The binder covers a patch on a bacterial EthD domain-containing protein made up of a helix face, nearby loops and a short stretch of strand. Aliphatic and aromatic side chains share this surface with charged ones. The binder is a nanobody of 121 residues, which reaches it with all three variable loops (CDR1, CDR2 and CDR3) and part of its framework.

Target sequence: MFKVMSFLTKKDGMDTREFINYYENNHVPLIASIAPVPDGYKRNYIIKDNIQGEVGDYDVITEMTFSNREAYETWVAKMYAPDTGVIEDESRFLDRSKTKPHFIEEYKTDK

Starting nanobody: EVQLVESGGGVVQPGGSLRLSCAASGFTLSDYISYWYRQAAGIERELIASIVFRDITGYVKSVKGRFTISRDNSENTMYLQMNSLRAEDTGLYYCATYVVLGSSDDDSDHWGQGTLVTVSS

Co-folded model of the target and the binder:
């Protein structure tokens, strides 16, 4: 199993509701139209309800799970090809300069 | 220091060829998706070619069959071979890298400063 978590920041001037609406209703459908959705494709929107705890620039942690690294690399190559429109679509709602992808080694406690 | 430096631009007649180079320093080019963009005067920058991982390439329709992107990992350099050049290929050509893989030294996107290609008779 190969898990990626990308820490993403909304574009300046976009409010949180607008950001979520665009990501869920425009970007996700675009991604799904190009290739099969990864097994675990999740957007974890950060709740910023602490008046003093507005730390970090990230607005969403997008989690993707693949069978292996090769599956991830194949998916990335399809998504970011020049004619898919994905890069252009990201520029409409993301601050790409703050995008931070991380490869995750996941540990969990089973019952 | 992290840099992308383009070279190889110049003036060429229609139907001619040019080879652009983009040398990377301060990071490993093969850890990124690498792109060529071009920008004509008064027009938004256009993504035209990509190369990633095991040399998986992609092109927009307007350059497919005429342009070839390649990469030499031992020289940490990518190239754009441009054949059958047309007047509409005139513009400033940029190389860029996008972070979609973890990198031990740098995890941000990078851009070059551009090299000018002029196709004129």
């Amino acid at each position: 199993m190969f898990k990626v978590m990308s820490f993403l920041t909304k574009k300046d001037g976009m409010d949180t509701r607008e950001f979520i609406n665009y990501y869920e209703n425009n970007h996700v459908p675009l991604i799904a139209s190009i290739a099969p959705v990864p097994d675990g494709y999740k957007r974890n929107y950060i709740i910023k309800d602490n008046i003093q705890g507005e730390v970090g620039d990230y607005d969403v942690i997008t989690e993707m799970t693949f069978s292996n690294r090769e599956a991830y690399e194949t998916w990335v190559a399809k998504m970011y090809a020049p004619d898919t429109g994905v890069i252009e679509d990201e520029s409409r709602f993301l601050d790409r300069s703050k995008t931070k992808p991380h490869f995750i080694e996941e540990y969990k406690t089973d019952k | 220091e992290v840099q992308l430096v383009e070279s190889g631009g110049g003036v060429v007649q229609p139907g001619g060829s040019l080879r652009l180079s983009c040398a990377a320093s301060g990071f490993t080019l093969s850890d990124y998706i690498s792109y060529w963009y071009r920008q004509a005067a008064g027009i938004e920058r256009e993504l035209i070619a990509s190369i990633v991982f095991r040399d998986i390439t992609g092109y927009v329709k307007s350059v497919k069959g005429r342009f070839t992107i390649s990469r030499d990992n031992s020289e940490n350099t990518m190239y754009l071979q441009m054949n059958s050049l047309r007047a509409e290929d005139t513009g400033l050509y940029y190389c860029a890298t996008y972070v979609v893989l973890g990198s031990s030294d740098d995890d941000s996107d990078h851009w070059g400063q551009g090299t000018l290609v002029t196709v004129s008779s």

All structures and binding changes described here are computed predictions, not experimental observations. Residues are numbered sequentially along each chain, without an antibody numbering scheme. Each step edits the current lead, which is the starting nanobody until a variant improves on it.

Step 1. How would you characterise the impact of V99M, in CDR3, on the bound state?

Result: The bound state is predicted to be about as stable as before, and the edit is not kept. Like valine, Met99 rests against target Pro101 and makes a backbone hydrogen bond to target Arg96. A backbone bond needs no particular side chain, which may explain the tolerance.

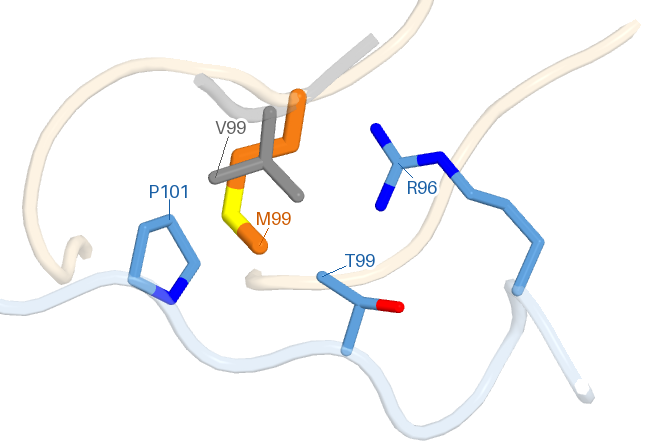
V99M, with the old side chain in gray, the new one in orange, and target Arg96, Thr99 and Pro101 in blue. Only one of the repeated predictions is pictured each time, with dashes for its possible hydrogen bonds; the discussion ignores those that don't recur across predictions.

Step 2. Is I33L, in CDR1, a gain-of-affinity edit?

Result: No, predicted affinity is essentially unchanged, so Ile33 stays. Both isomers lie against target Val76 and Tyr80, suggesting that this hydrophobic spot accepts either branching pattern.

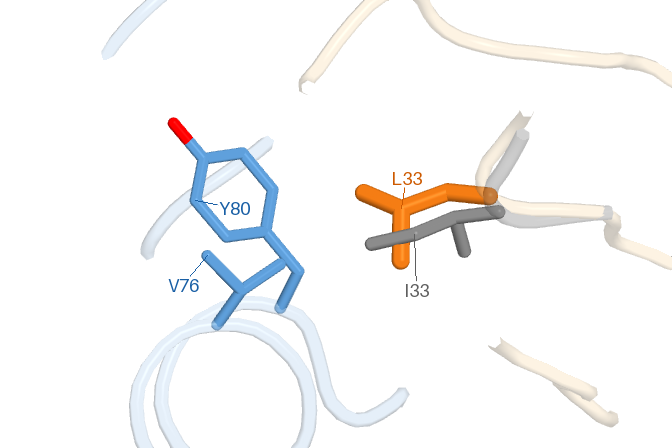
I33L beside target Val76 and Tyr80.

Step 3. Does the CDR2 variant Y59D still hold onto the target as well as before?

Result: No, it is predicted to hold on less well. Binder Tyr59 only grazes target Pro82 and Asp83, and aspartate grazes just Pro82. Binder Arg54 gains a hydrogen bond to target Thr74, to no net benefit. These contacts explain little, though a new negative charge near Asp83 could be unfavourable.

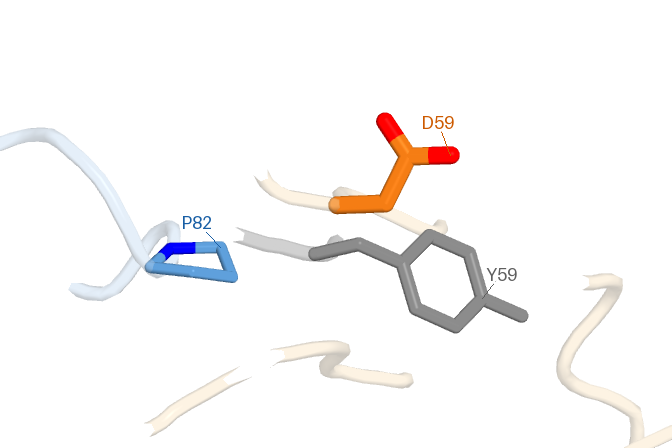
Y59D with target Pro82.

Step 4. What does D109T, in CDR3, do to the bound state?

Result: Its modelled stability hardly changes, and the current lead stays. Binder Asp109 leans on target Arg96 and forms a salt bridge with it, whereas threonine has no lasting contact. The backbone hydrogen bond from binder Val100 to target Tyr72 also goes. Neither interaction seems essential here.

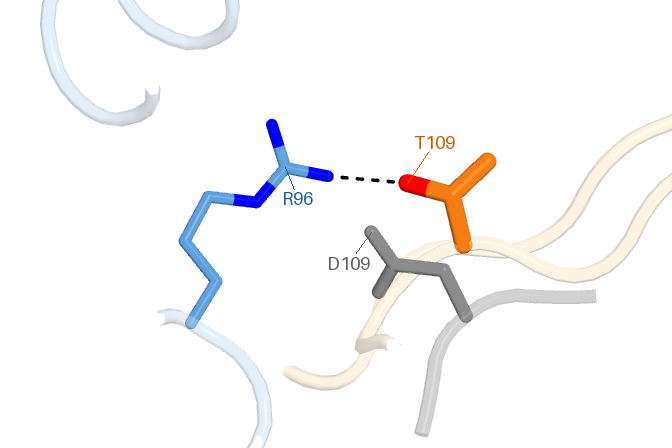
D109T near target Arg96, with the old binder overlaid on the new pose.

Step 5. Does F53N/D109Y, spanning CDR2 and CDR3, bring a gain in affinity?

Result: No, it reduces predicted affinity. Binder Phe53 covers Glu73 and Val76 on the target helix, and the smaller, polar asparagine lets go. Tyr109 still touches target Arg96 but cannot form the salt bridge, and binder Val99 loses its backbone bond to that arginine. New packing of binder Val52 on Glu73 and binder Leu101 on Val76 does not compensate. Losing the ring at 53 is a plausible cause, but the edits are not separated.

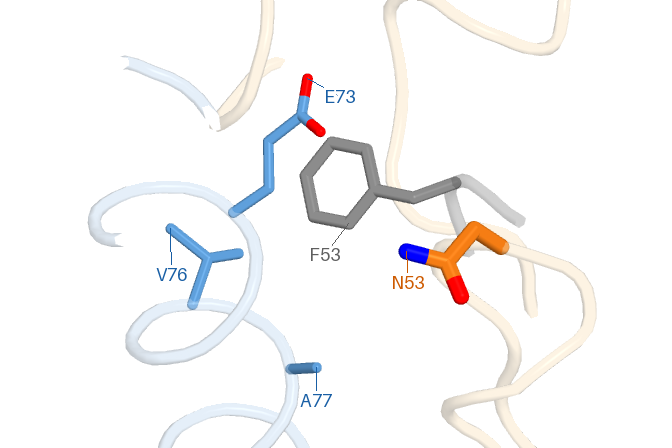
F53N with target Glu73, Val76 and Ala77.

Step 6. With V52I/Y59P in CDR2, does the nanobody hold on as well as before?

Result: No, its hold is expected to weaken. In the current lead, Val52 sits against target Ala77 and Tyr59 brushes target Pro82 and Asp83. The variant cannot be placed reliably, so its contacts are unknown. Isoleucine might crowd the helix, or proline might distort the binder's backbone.

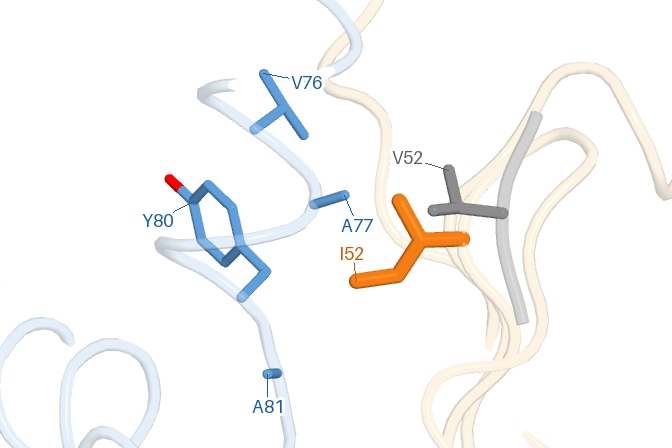
V52I with target Val76, Ala77, Tyr80 and Ala81.

Step 7. How does I33T, in CDR1, affect the bound state?

Result: The bound state is predicted to be destabilised. Where isoleucine nestles against target Val76 and Tyr80, threonine only skims Val76. Binder Tyr35 also loses its hydrogen bond to the Tyr80 backbone, although binder Arg54 gains one to target Thr74. Since leucine is tolerated, position 33 appears to need a nonpolar side chain long enough to reach Tyr80.

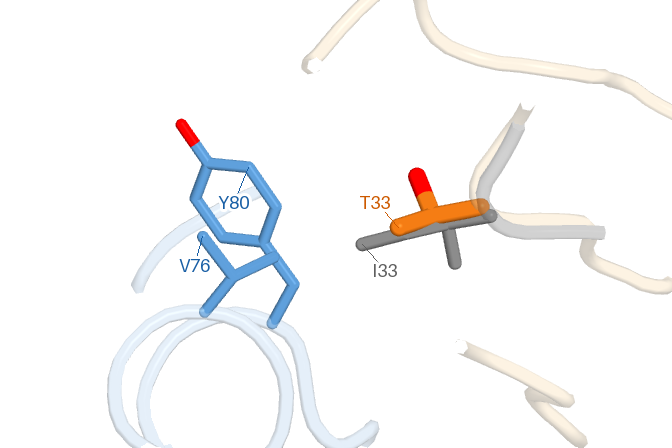
I33T beside target Val76 and Tyr80.

Step 8. Is R54G/D109I, in CDR2 and CDR3, a gain-of-affinity pair?

Result: No, predicted affinity falls sharply. The edits remove the side chains that form salt bridges to target Glu73 and Arg96, and no dependable bound arrangement emerges. Glycine may also loosen CDR2, while isoleucine puts a hydrophobic group near a charge. The loss cannot be assigned to either edit alone.

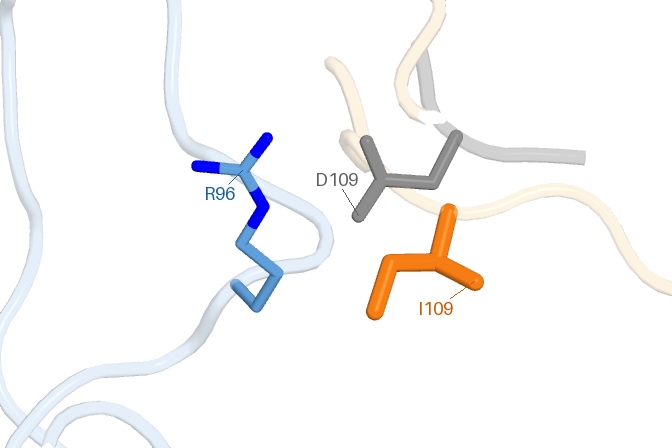
D109I near target Arg96, with the variant overlaid on the earlier design's pose.

Step 9. Does the CDR3 variant S108K/D109W keep its hold on the target?

Result: No, it is predicted to hold on far less well, and its position on the target is uncertain. Binder Ser108 has no persistent contact to lose, while Asp109 pairs with target Arg96. Adding a positive charge and replacing a negative one with a bulky ring may together suit that arginine poorly.

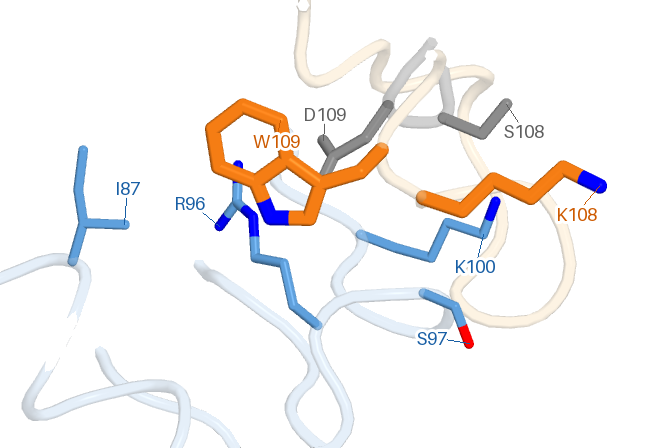
S108K/D109W overlaid on the earlier design's pose, with target Ile87, Arg96, Ser97 and Lys100.

Step 10. How would you characterise the impact of R54K/Y98G, in CDR2 and CDR3, on the bound state?

Result: The modelled bound state is destabilised. Lys54 keeps the charge but not the salt bridge to target Glu73, and Gly98 gives up tyrosine's packing against target Ile87 and Arg96. Hydrogen bonds from binder Tyr35, Val99 and Val100 to target Tyr80, Arg96 and Tyr72, respectively, disappear, while binder Gly102 gains a backbone bond to Tyr72. Such widespread change suggests that the ring at 98 helps seat CDR3, though both edits could contribute.

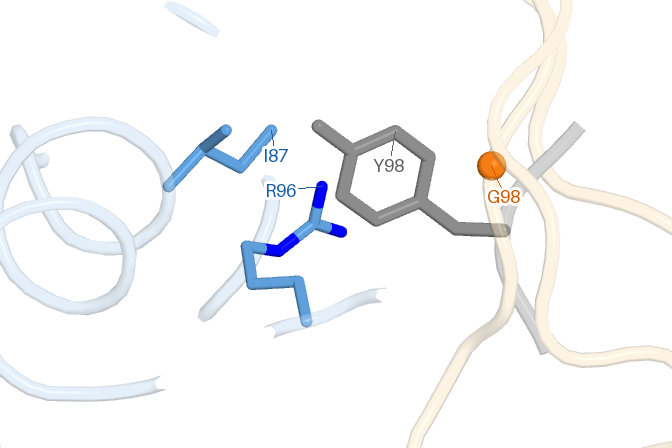
Y98G with target Ile87 and Arg96.

Step 11. Is R54Q, in CDR2, a gain-of-affinity edit?

Result: No, computed affinity is about the same, and Arg54 stays. Glutamine drops the salt bridge to target Glu73 and finds no stable replacement. That bridge seems dispensable by itself, which points towards Y98G as the likelier problem in step 10.

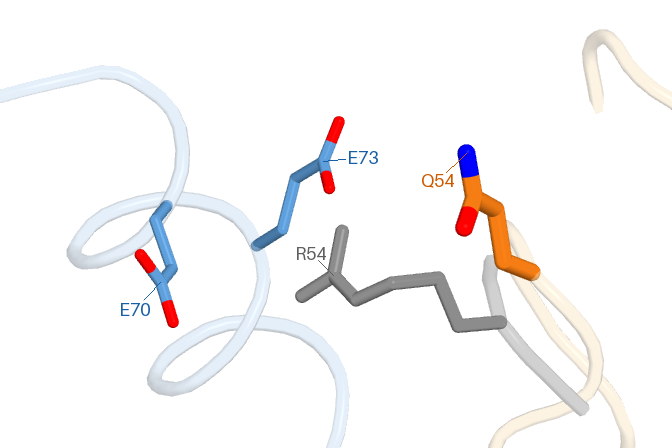
R54Q with target Glu70 and Glu73.

Step 12. Does D31R/S103D, in CDR1 and CDR3, leave the nanobody holding on as well as before?

Result: Yes, and it is predicted to hold even better, so this variant becomes the current lead. Binder Ser103 has no regular partner, but Asp103 forms a salt bridge with target Arg69 and lies against target Phe103. Binder Tyr35 also gains packing on target Tyr80. Position 31 makes no sustained contact before or after, so the new charge pair is the likelier explanation, although S103D is not tested alone.

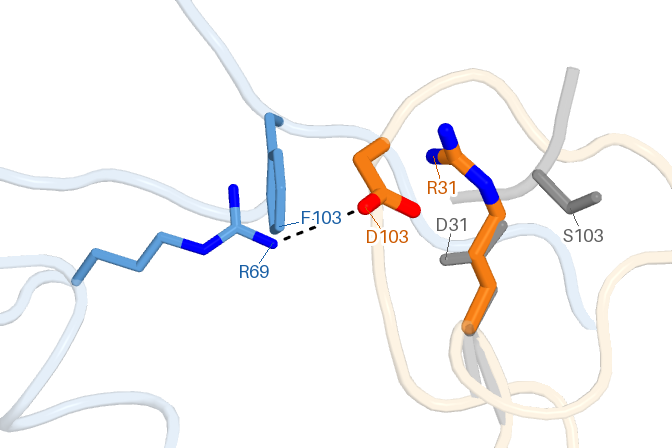
D31R/S103D with target Arg69 and Phe103, the old binder overlaid on the new pose.

Step 13. What is the impact of G58S/D103S, in CDR2 and CDR3, on the bound state?

Result: The bound state is predicted to be strongly destabilised. Back as serine, binder residue 103 loses target Arg69 and Phe103 and merely brushes His102. Ser58 meets target Ala81, where glycine only grazed Pro82. Binder Ser50 and Val99 come away from target Pro82 and Pro101, respectively, and binder Val100 loses its bond to target Tyr72. This fits a useful role for Asp103, but the added side chain at 58 may also shift the interface.

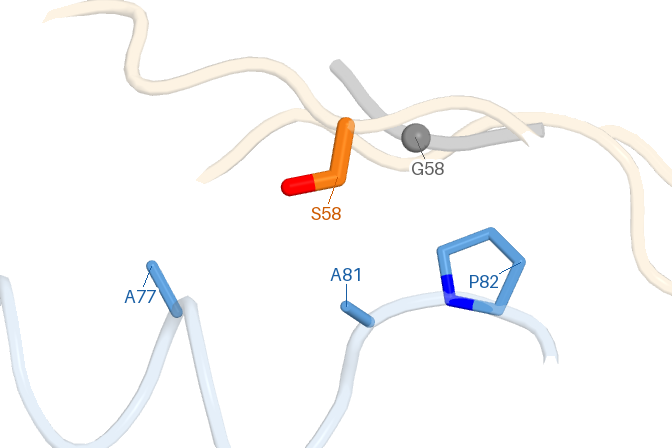
G58S with target Ala77, Ala81 and Pro82.

Step 14. Does F53K/G102M, in CDR2 and CDR3, raise affinity?

Result: No, it lowers predicted affinity. Lys53 trades aromatic packing on target Glu73 and Val76 for a salt bridge to Glu73, but sits close to the like charge of target Arg69. Met102, like glycine, makes only glancing contacts. Binder Ile33 gains packing on Val76, and binder Leu101 and Asp103 gain hydrogen bonds to target Arg69 and His102, while binder Tyr35 loses its packing on target Tyr80. As in step 5, replacing Phe53 accompanies a loss, with a second edit clouding the cause.

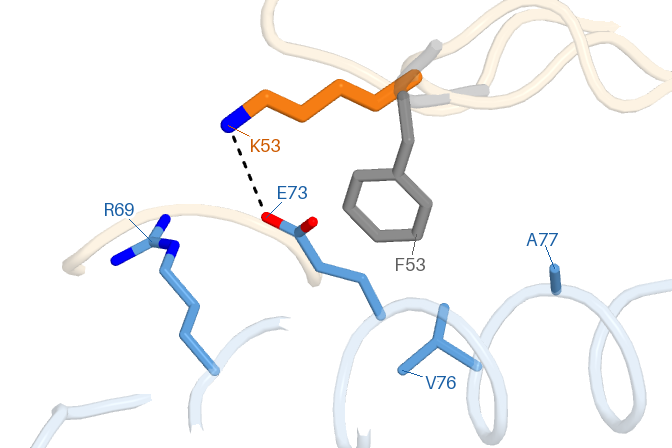
F53K with target Arg69, Glu73, Val76 and Ala77.

Step 15. Does the G58S/V100G variant, edited in CDR2 and CDR3, still hold on as well?

Result: No, it is expected to hold on less well. Ser58 again reaches target Ala81. Binder Val100 sits against target Val76 and Tyr80 and bonds through its backbone to target Tyr72, whereas glycine has only a light touch on target Pro101. Lost packing and a more flexible loop are plausible causes, though G58S may share the blame.

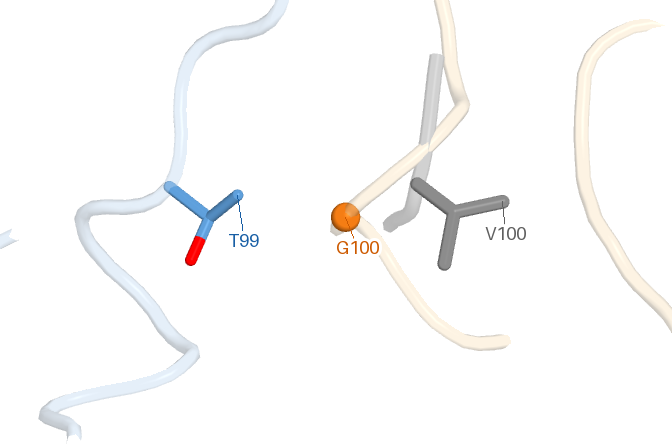
V100G near target Thr99, with the old binder overlaid on the new pose.

Step 16. How does D109W by itself, in CDR3, affect the bound state?

Result: The computed bound state is greatly destabilised. The salt bridge to target Arg96 is no longer possible, and the variant has no trustworthy placement. Because threonine gives up the same bridge harmlessly in step 4, tryptophan's bulk is the more likely problem. This edit could also account for step 9.

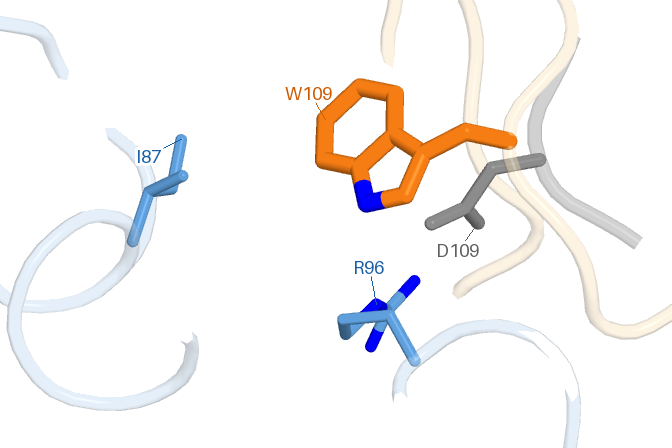
D109W overlaid on the earlier design's pose, with target Ile87 and Arg96.

Step 17. Is Y98W, in CDR3, a gain-of-affinity edit?

Result: Yes, predicted affinity improves, and the edit joins the current lead. Trp98 retains tyrosine's contacts with target Ile87 and Arg96 and extends to target Tyr80. Binder Tyr35 and Val100 stop packing against Tyr80, so the larger ring appears to take over that surface and cover it more effectively.

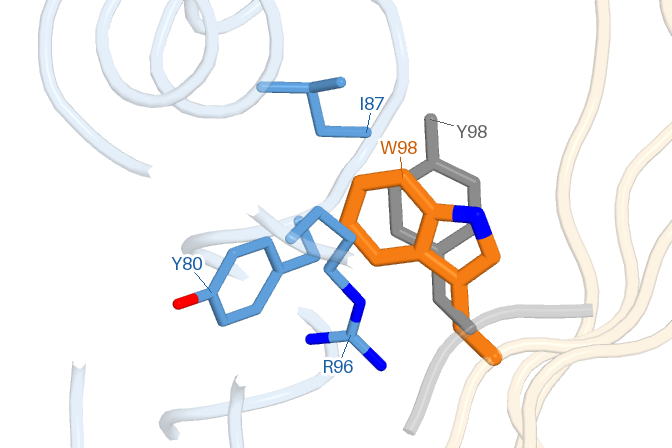
Y98W with target Tyr80, Ile87 and Arg96.

The best design overall carries D31R/Y98W/S103D. It is predicted to bind far better than the starting nanobody, with moderate confidence in the modelled interface.

Final nanobody: EVQLVESGGGVVQPGGSLRLSCAASGFTLSRYISYWYRQAAGIERELIASIVFRDITGYVKSVKGRFTISRDNSENTMYLQMNSLRAEDTGLYYCATWVVLGDSDDDSDHWGQGTLVTVSS

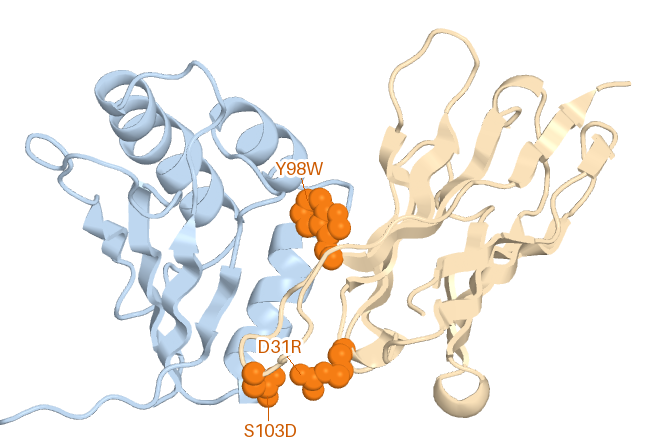
The final complex, with the target in pale blue, the binder in pale orange and the side chains that differ from the start as orange spheres.

Against this target, the predictions favour hydrophobic cover over Val76, Tyr80 and Ile87. On the binder, that means a large aromatic at 98, preferably tryptophan, and isoleucine or leucine at 33. Evidence from paired edits also supports keeping Phe53 and Val100, and placing aspartate at 103 opposite target Arg69. Around these, binder Tyr35 bonds to the target's Tyr80 backbone, binder Leu47, Ser50 and Val60 surround target Pro82, and the CDR3 backbone bonds to target Tyr72, Arg96 and Phe103.

The salt bridges from binder positions 54 and 109 each appear optional, with glutamine and threonine tolerated respectively, and position 99 accepts methionine. The predictions argue against threonine at 33, aspartate at 59 and especially tryptophan at 109. Less certainly, because these edits never appear alone, they also discourage adding a side chain at binder Gly58 or stripping 98 or 100 down to glycine.